Researcher: The starting design is a 64-residue minibinder: DDDDEEDEAELIRSRIRYKKYKKFLKLMLKDGDEDDEDVKEGIADAKAMIRKYRRKIRRLRRRR
Its target is a PUA domain-containing protein from Halobacteria, possibly just one domain: MTDADERDRRQLRTVADYQFGRGAGAALFPEAEALRIDRTSSGRPSQVHADAGRVVTYAVDGRFTLGVEGGRRLLAALDPPAYRVVVGEESEPFVRDGKNAFAKFVRDVDPRIRPGDEVVVVDESDALLAVGRAELSADAMADFGTGMAVKVRSGHAGPA

Modelled complex:
Amino acid sequence: MTDADERDRRQLRTVADYQFGRGAGAALFPEAEALRIDRTSSGRPSQVHADAGRVVTYAVDGRFTLGVEGGRRLLAALDPPAYRVVVGEESEPFVRDGKNAFAKFVRDVDPRIRPGDEVVVVDESDALLAVGRAELSADAMADFGTGMAVKVRSGHAGPA
Amino acid sequence: DDDDEEDEAELIRSRIRYKKYKKFLKLMLKDGDEDDEDVKEGIADAKAMIRKYRRKIRRLRRRR
Repeated sequence: MTDADERDRRQLRTVADYQFGRGAGAALFPEAEALRIDRTSSGRPSQVHADAGRVVTYAVDGRFTLGVEGGRRLLAALDPPAYRVVVGEESEPFVRDGKNAFAKFVRDVDPRIRPGDEVVVVDESDALLAVGRAELSADAMADFGTGMAVKVRSGHAGPA
Repeated sequence: DDDDEEDEAELIRSRIRYKKYKKFLKLMLKDGDEDDEDVKEGIADAKAMIRKYRRKIRRLRRRR
């Protein structure tokens, strides 16, 4: 694990902006913040950590998967409904414990979500509950109301 | 003292979580897609969490 240099930060921000939109890179990888990078044996970045926790991981397709800290940062920077799957209070403790989100309990969703997208799972007050991968499109979550909507990678325990 | 307050707060949180998991399970079973393997897994997970928090509530009540 090594400290991120200026070139690393530029590349990370470029990927984030491409994947999540303008401003995502600055939000995930702020200037002057100490970030640490785990690398593959070939030297490519694999994970990015802040003091608060994992921000992102590179997937093999060159896109990021989110850590809880990454989800928190994106949620703060991107306006609703961007990348959000909103669930009802019934799901909140389940999802915070790292269990999957089910379409039956989805209250609202970013209409641009497609299967495979990295998403944040939030409550109806836009508070972060978890990060994970959408398993259904936004239309499928809204129209069918059945099946697993998000395969949760990590739940957020909530405020201390 | 601080330990008693923390235990009481954890008991309250555990009761709330227990009730929410029971409601979640009830709703998953109502008109659910019982043949969907992901739904079955979610049901099993909810049952396990209900058992977990029931035991936790019992332990916390015994310390009182």
How does the binder sit?

Modeller: All structures and binding effects here are computed, not measured. The binder's first helix lays Tyr21, Phe24, Leu27 and Met28 across a hydrophobic patch formed by target Pro93, Phe94, Phe102 and Phe105, while Lys20 pairs with target Glu92. Its second helix contributes Asp38, Asp45 and Met49. Residues numbered above 64 always belong to the target.

Researcher: What does the first step, Y21K/L27W/G32D, do?

Modeller: It is predicted to bind much worse, so the starting design remains the incumbent, the best so far. Tyr21 had packed against Pro93 and Phe94 and hydrogen-bonded to Asp97, Leu27 lay against Glu90 and Phe105, and loop residue Gly32 grazed Lys104. The variant cannot be placed reliably. Losing the tyrosine may matter, but no edit is isolated.

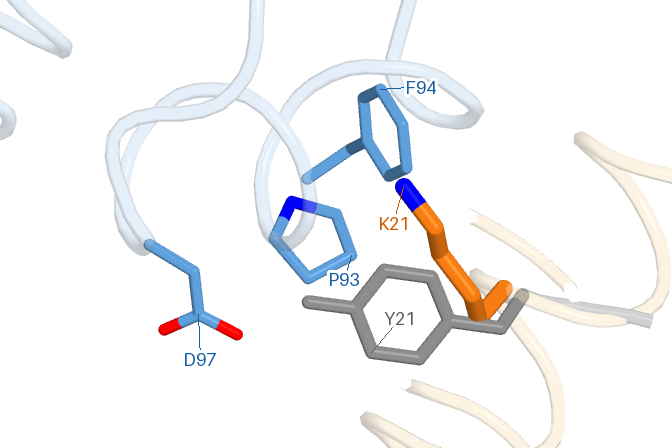
Y21K is overlaid on the earlier pose, with the old side chain gray, the new one orange, and target Pro93, Phe94 and Asp97 blue. Throughout, dashed lines are the polar contacts of just the one model drawn; the text goes by what most predictions agree on, which may be fewer bonds.

Researcher: And D38E, in the second helix?

Modeller: Predicted binding is about the same, and the edit is not kept. Both acids rest on Met148, so the extra methylene seems to add little, although binder Arg17 gains a hydrogen bond to the Pro93 backbone.

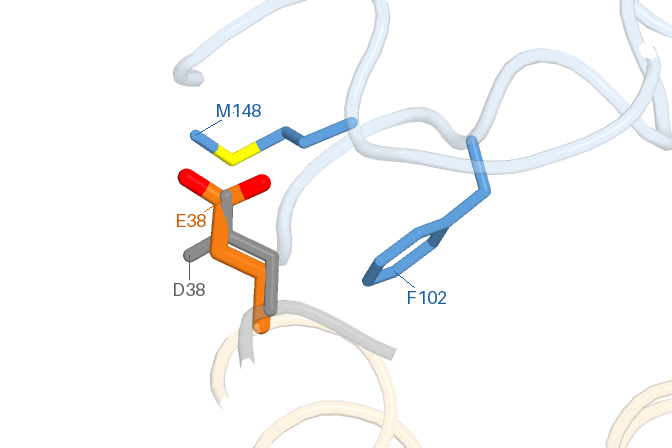
D38E is shown with target Phe102 and Met148.

Researcher: What about Y21F/K30R/D38N?

Modeller: The modelled interaction gets weaker, and the incumbent stays. Phenylalanine lacks the hydroxyl that lets Tyr21's side chain hydrogen-bond, which is a plausible cost. However, Lys30 at the edge of Lys104 and Asp38 on Met148 also change, and the new contacts are uncertain.

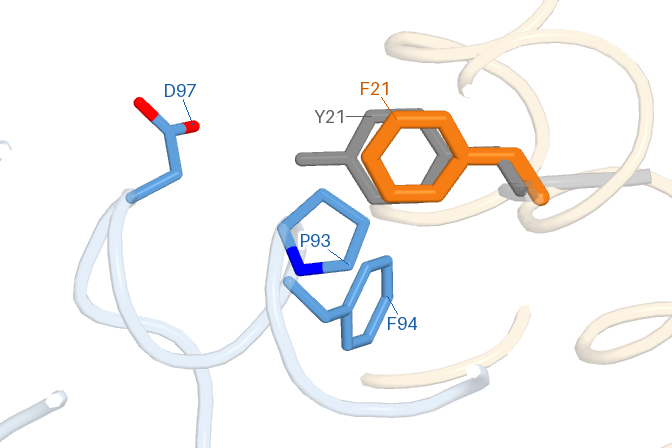
Y21F is shown with target Pro93, Phe94 and Asp97.

Researcher: How does D36P fare, in the loop?

Modeller: It leaves predicted binding essentially unchanged and is set aside. Asp36 only brushes Gly147, and proline finds no lasting contact. Binder Asp38 picks up a hydrogen bond to the Met148 backbone without evident benefit.

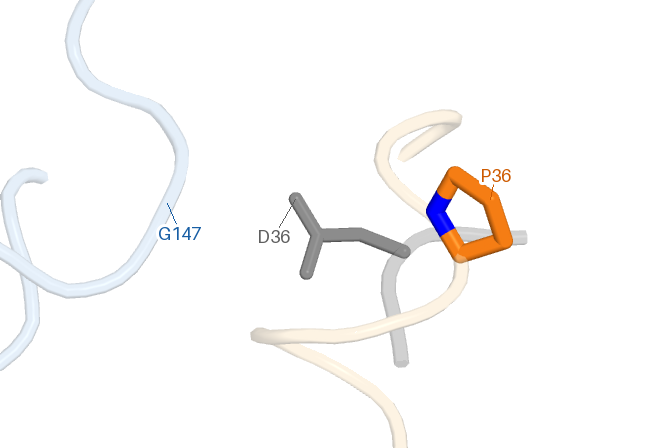
D36P appears with target Gly147.

Researcher: What happens with K20R/D45Y/M49Q?

Modeller: This is predicted to bind much better and becomes the incumbent. Arg20 keeps lysine's contacts with Glu92 and Pro93 and adds a salt bridge to Glu89, its broad guanidinium group serving both acids. Tyr45 lies against Phe94 and Lys99, as aspartate did, but also packs against Asp97 and hydrogen-bonds to it. Removing a negative charge near that target acid may help too. Gln49 has less contact with Asp97 than methionine had. The gain belongs to the three edits together.

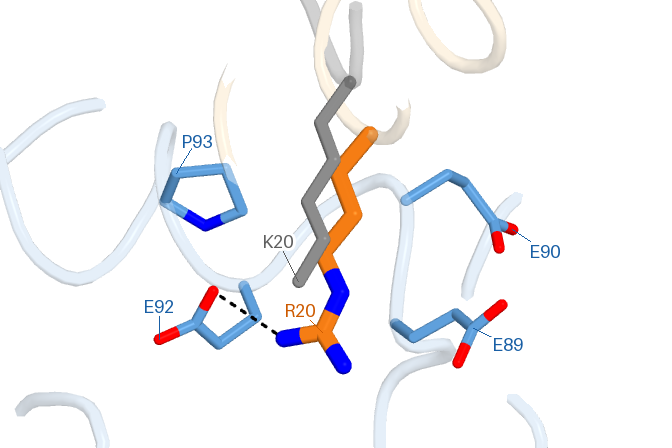
K20R is shown with target Glu89, Glu90, Glu92 and Pro93.

Researcher: From there, what does R20K/F24V/M28V do?

Modeller: The calculation strongly disfavors it. Phe24 had touched Glu90 and all three phenylalanines of the patch, and Met28 had touched Phe102 and Phe105. Valines are probably too short to fill that space and suit helices less well, while lysine may give up Glu89. With no dependable pose, these remain inferences.

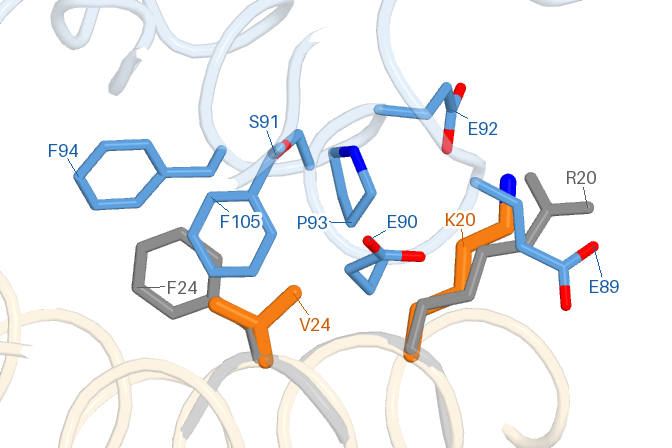
F24V and R20K are overlaid on the earlier pose near target Glu89, Glu92, Phe94 and Phe105.

Researcher: And D31E alone?

Modeller: Predicted binding is much weaker. Asp31, at the end of the first helix, forms a salt bridge with Lys104, whereas the glutamate variant has no trustworthy placement. Charge is preserved, so reach may matter, but the contacts do not explain so large a loss.

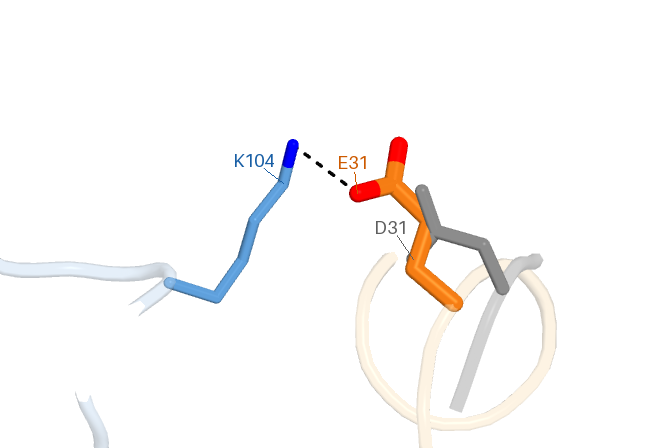
D31E appears beside target Lys104.

Researcher: What about Y45E?

Modeller: It is predicted to weaken binding greatly, and no clear pose emerges. The edit removes the ring lying against Phe94, Asp97 and Lys99 and probably brings a negative charge toward Asp97. The starting design did dock with aspartate here, so an acid seems costly rather than prohibitive.

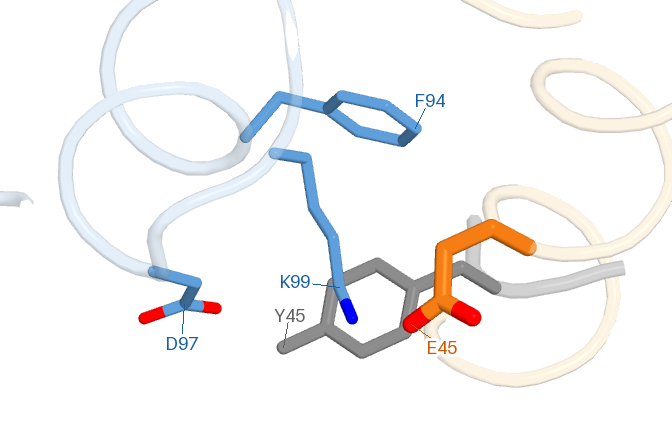
Y45E is shown with target Phe94, Asp97 and Lys99.

Researcher: How does M28E compare?

Modeller: The modelled interaction gets much weaker. Glu28 still touches Phe105 and gains a salt bridge to Lys104, but loses methionine's contact with Phe102. Elsewhere, binder Arg17 and Lys23 gain salt bridges, while Tyr21 loses a hydrogen bond to the Phe94 backbone and Tyr45 its packing against Asp97. New ion pairs apparently cannot repay putting a charge on the aromatic patch.

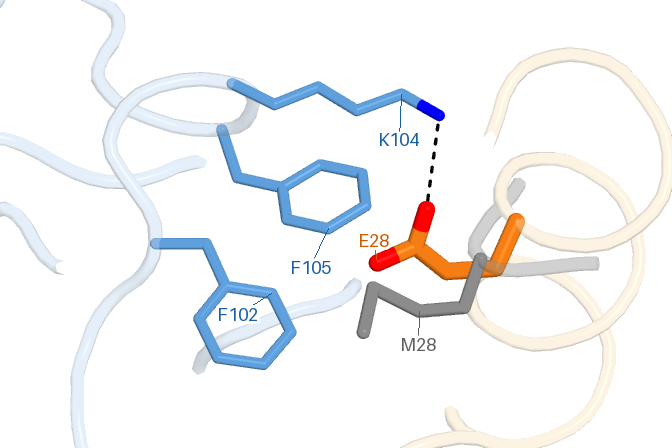
M28E is shown with target Phe102, Lys104 and Phe105.

Researcher: What comes of F24Y/D38N/Y45H?

Modeller: That step is predicted to bind far worse. Tyr24 loses contact with Phe102, and Tyr21 again loses its bond to the Phe94 backbone. Asn38 and His45 keep their predecessors' partners, and binder Glu41 gains a salt bridge to Lys99. A hydroxyl at 24 may fit the patch poorly, though the other edits could share the blame.

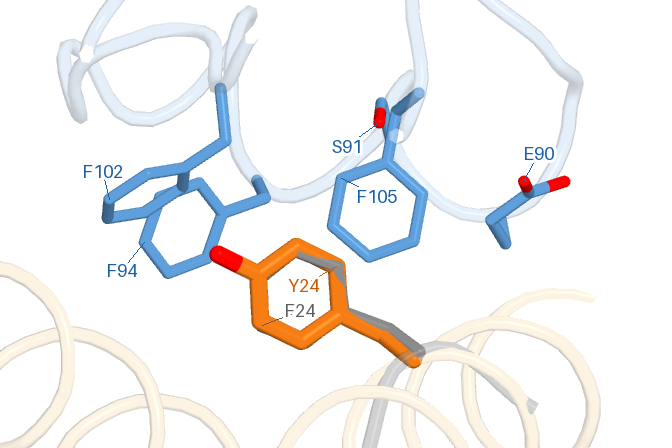
F24Y appears with target Glu90, Ser91, Phe94, Phe102 and Phe105.

Researcher: And K23G, within the first helix?

Modeller: It is heavily disfavored by the calculation. Lys23 rests against Glu90, though close to the like-charged Arg107. Glycine removes any repulsion, but also removes the packing and may loosen the helix. The variant's position on the target is unresolved.

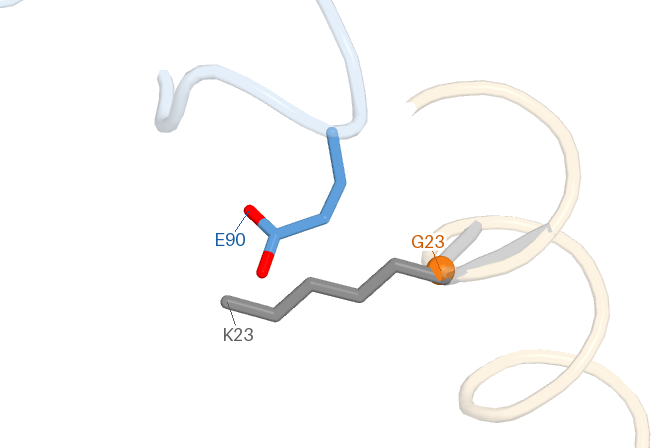
K23G is shown with target Glu90.

Researcher: What does M28W/D31W/Y45N do?

Modeller: Predicted binding is far weaker, with no reliable pose. The step replaces Met28 on the patch, the acid paired with Lys104 and the ring beside Asp97. Two tryptophans may crowd the interface, but their effect cannot be separated from the loss of Tyr45.

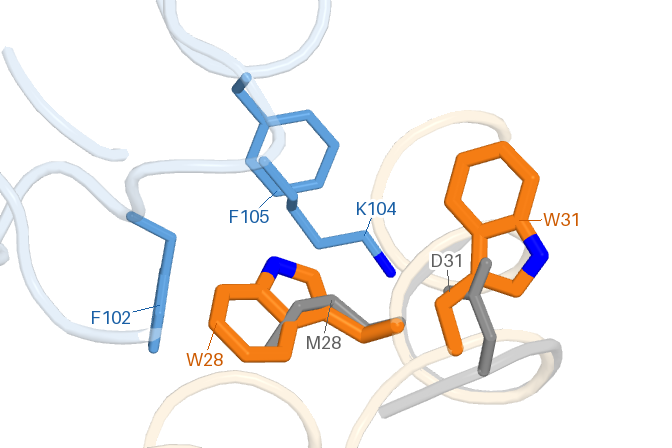
M28W and D31W are overlaid on the earlier pose near target Phe102, Lys104 and Phe105.

Researcher: How about F24N/Y45F/Q49D?

Modeller: It is predicted to weaken binding sharply. Asparagine puts a small polar group at the hydrophobic centre, Phe45 lacks a hydroxyl to offer Asp97, and Asp49 adds an acid where glutamine skimmed that same residue. Any of these could hurt, and the modelled placement is too uncertain to say which.

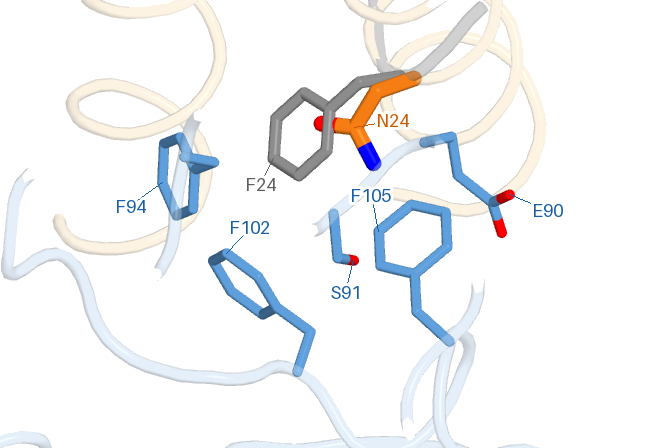
F24N is overlaid on the earlier pose near target Glu90, Phe94, Phe102 and Phe105.

Researcher: What about G32M, in the loop?

Modeller: The modelled interaction gets stronger, making this the new incumbent. Glycine scarcely reached Lys104, while methionine packs against both Lys104 and Phe102. Binder Asp31 also gains packing against Lys104, although Leu27 loses its backbone hydrogen bond there. The flexible nonpolar side chain seems to extend coverage to the patch's edge.

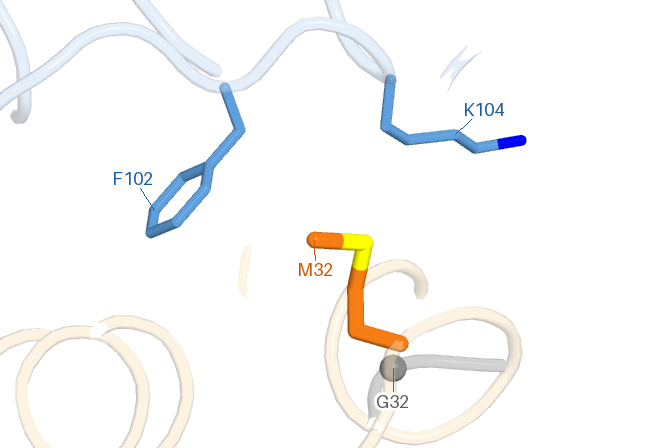
G32M is shown with target Phe102 and Lys104.

Researcher: And D3Q/R13Y/D38E?

Modeller: Predicted binding holds about level, so the incumbent stays. Position 3 makes no persistent contact either way. Tyr13 packs against Ala160, which arginine only grazed, and Glu38 adds a hydrogen bond to Asn100 while retaining Phe102 and Met148. These peripheral additions bring no evident net gain.

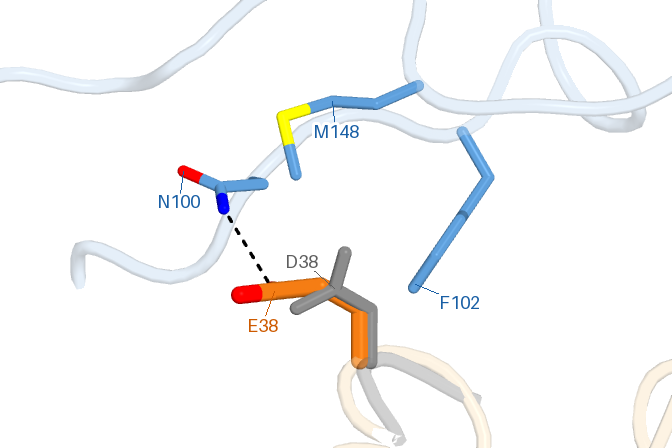
D38E appears with target Asn100, Phe102 and Met148.

Researcher: What happens with F24T/M32L/D38Y?

Modeller: The calculation strongly disfavors it, and it is dropped. Threonine removes Phe24's ring from the patch, leucine reshapes the side chain against Phe102 and Lys104, and tyrosine adds bulk near Met148. No convincing pose results. Losing Phe24 is a likely cause, though unproven.

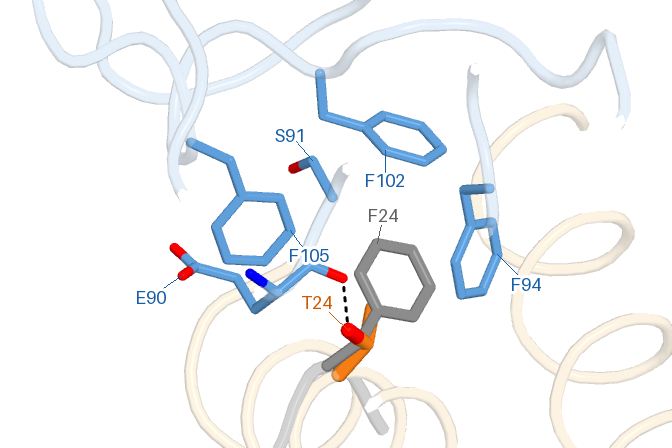
F24T is overlaid on the earlier pose near target Glu90, Phe94, Phe102 and Phe105.

Researcher: Which design is best overall?

Modeller: The one carrying K20R/G32M/D45Y/M49Q, which has a confidently modelled interface and is predicted to bind much better than the start: DDDDEEDEAELIRSRIRYKRYKKFLKLMLKDMDEDDEDVKEGIAYAKAQIRKYRRKIRRLRRRR

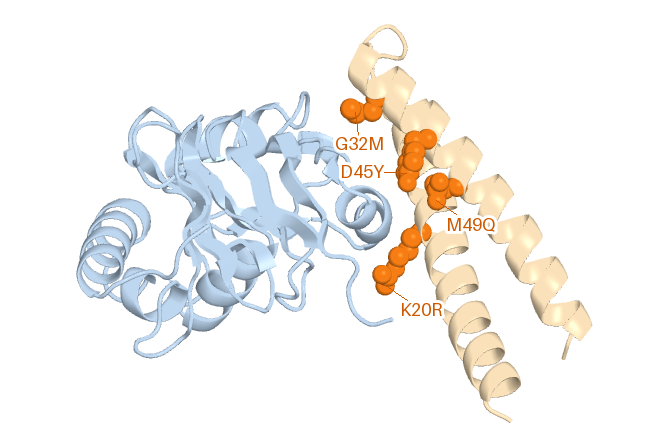
The final complex shows the target in pale blue and the binder in pale orange, with side chains that differ from the start as orange spheres.

Researcher: What does this target want from a binder?

Modeller: The predictions favor nonpolar cover for its phenylalanine patch, supplied by binder Phe24, Leu27, Met28 and Met32. Alongside, they favor tyrosines at 21 and 45, which pack against target Phe94 and hydrogen-bond to Asp97. At the rim, they favor Arg20 facing Glu89 and Glu92, Lys23 against Glu90, and the short Asp31 paired with Lys104.

Single edits argue against glutamate at 28, 31 or 45 and glycine at 23. Replacing Tyr21 or Phe24 is disfavored every time, though always in company with other edits. Extra polar contacts at the periphery offer little predicted benefit and do not make up for disturbing the hydrophobic centre.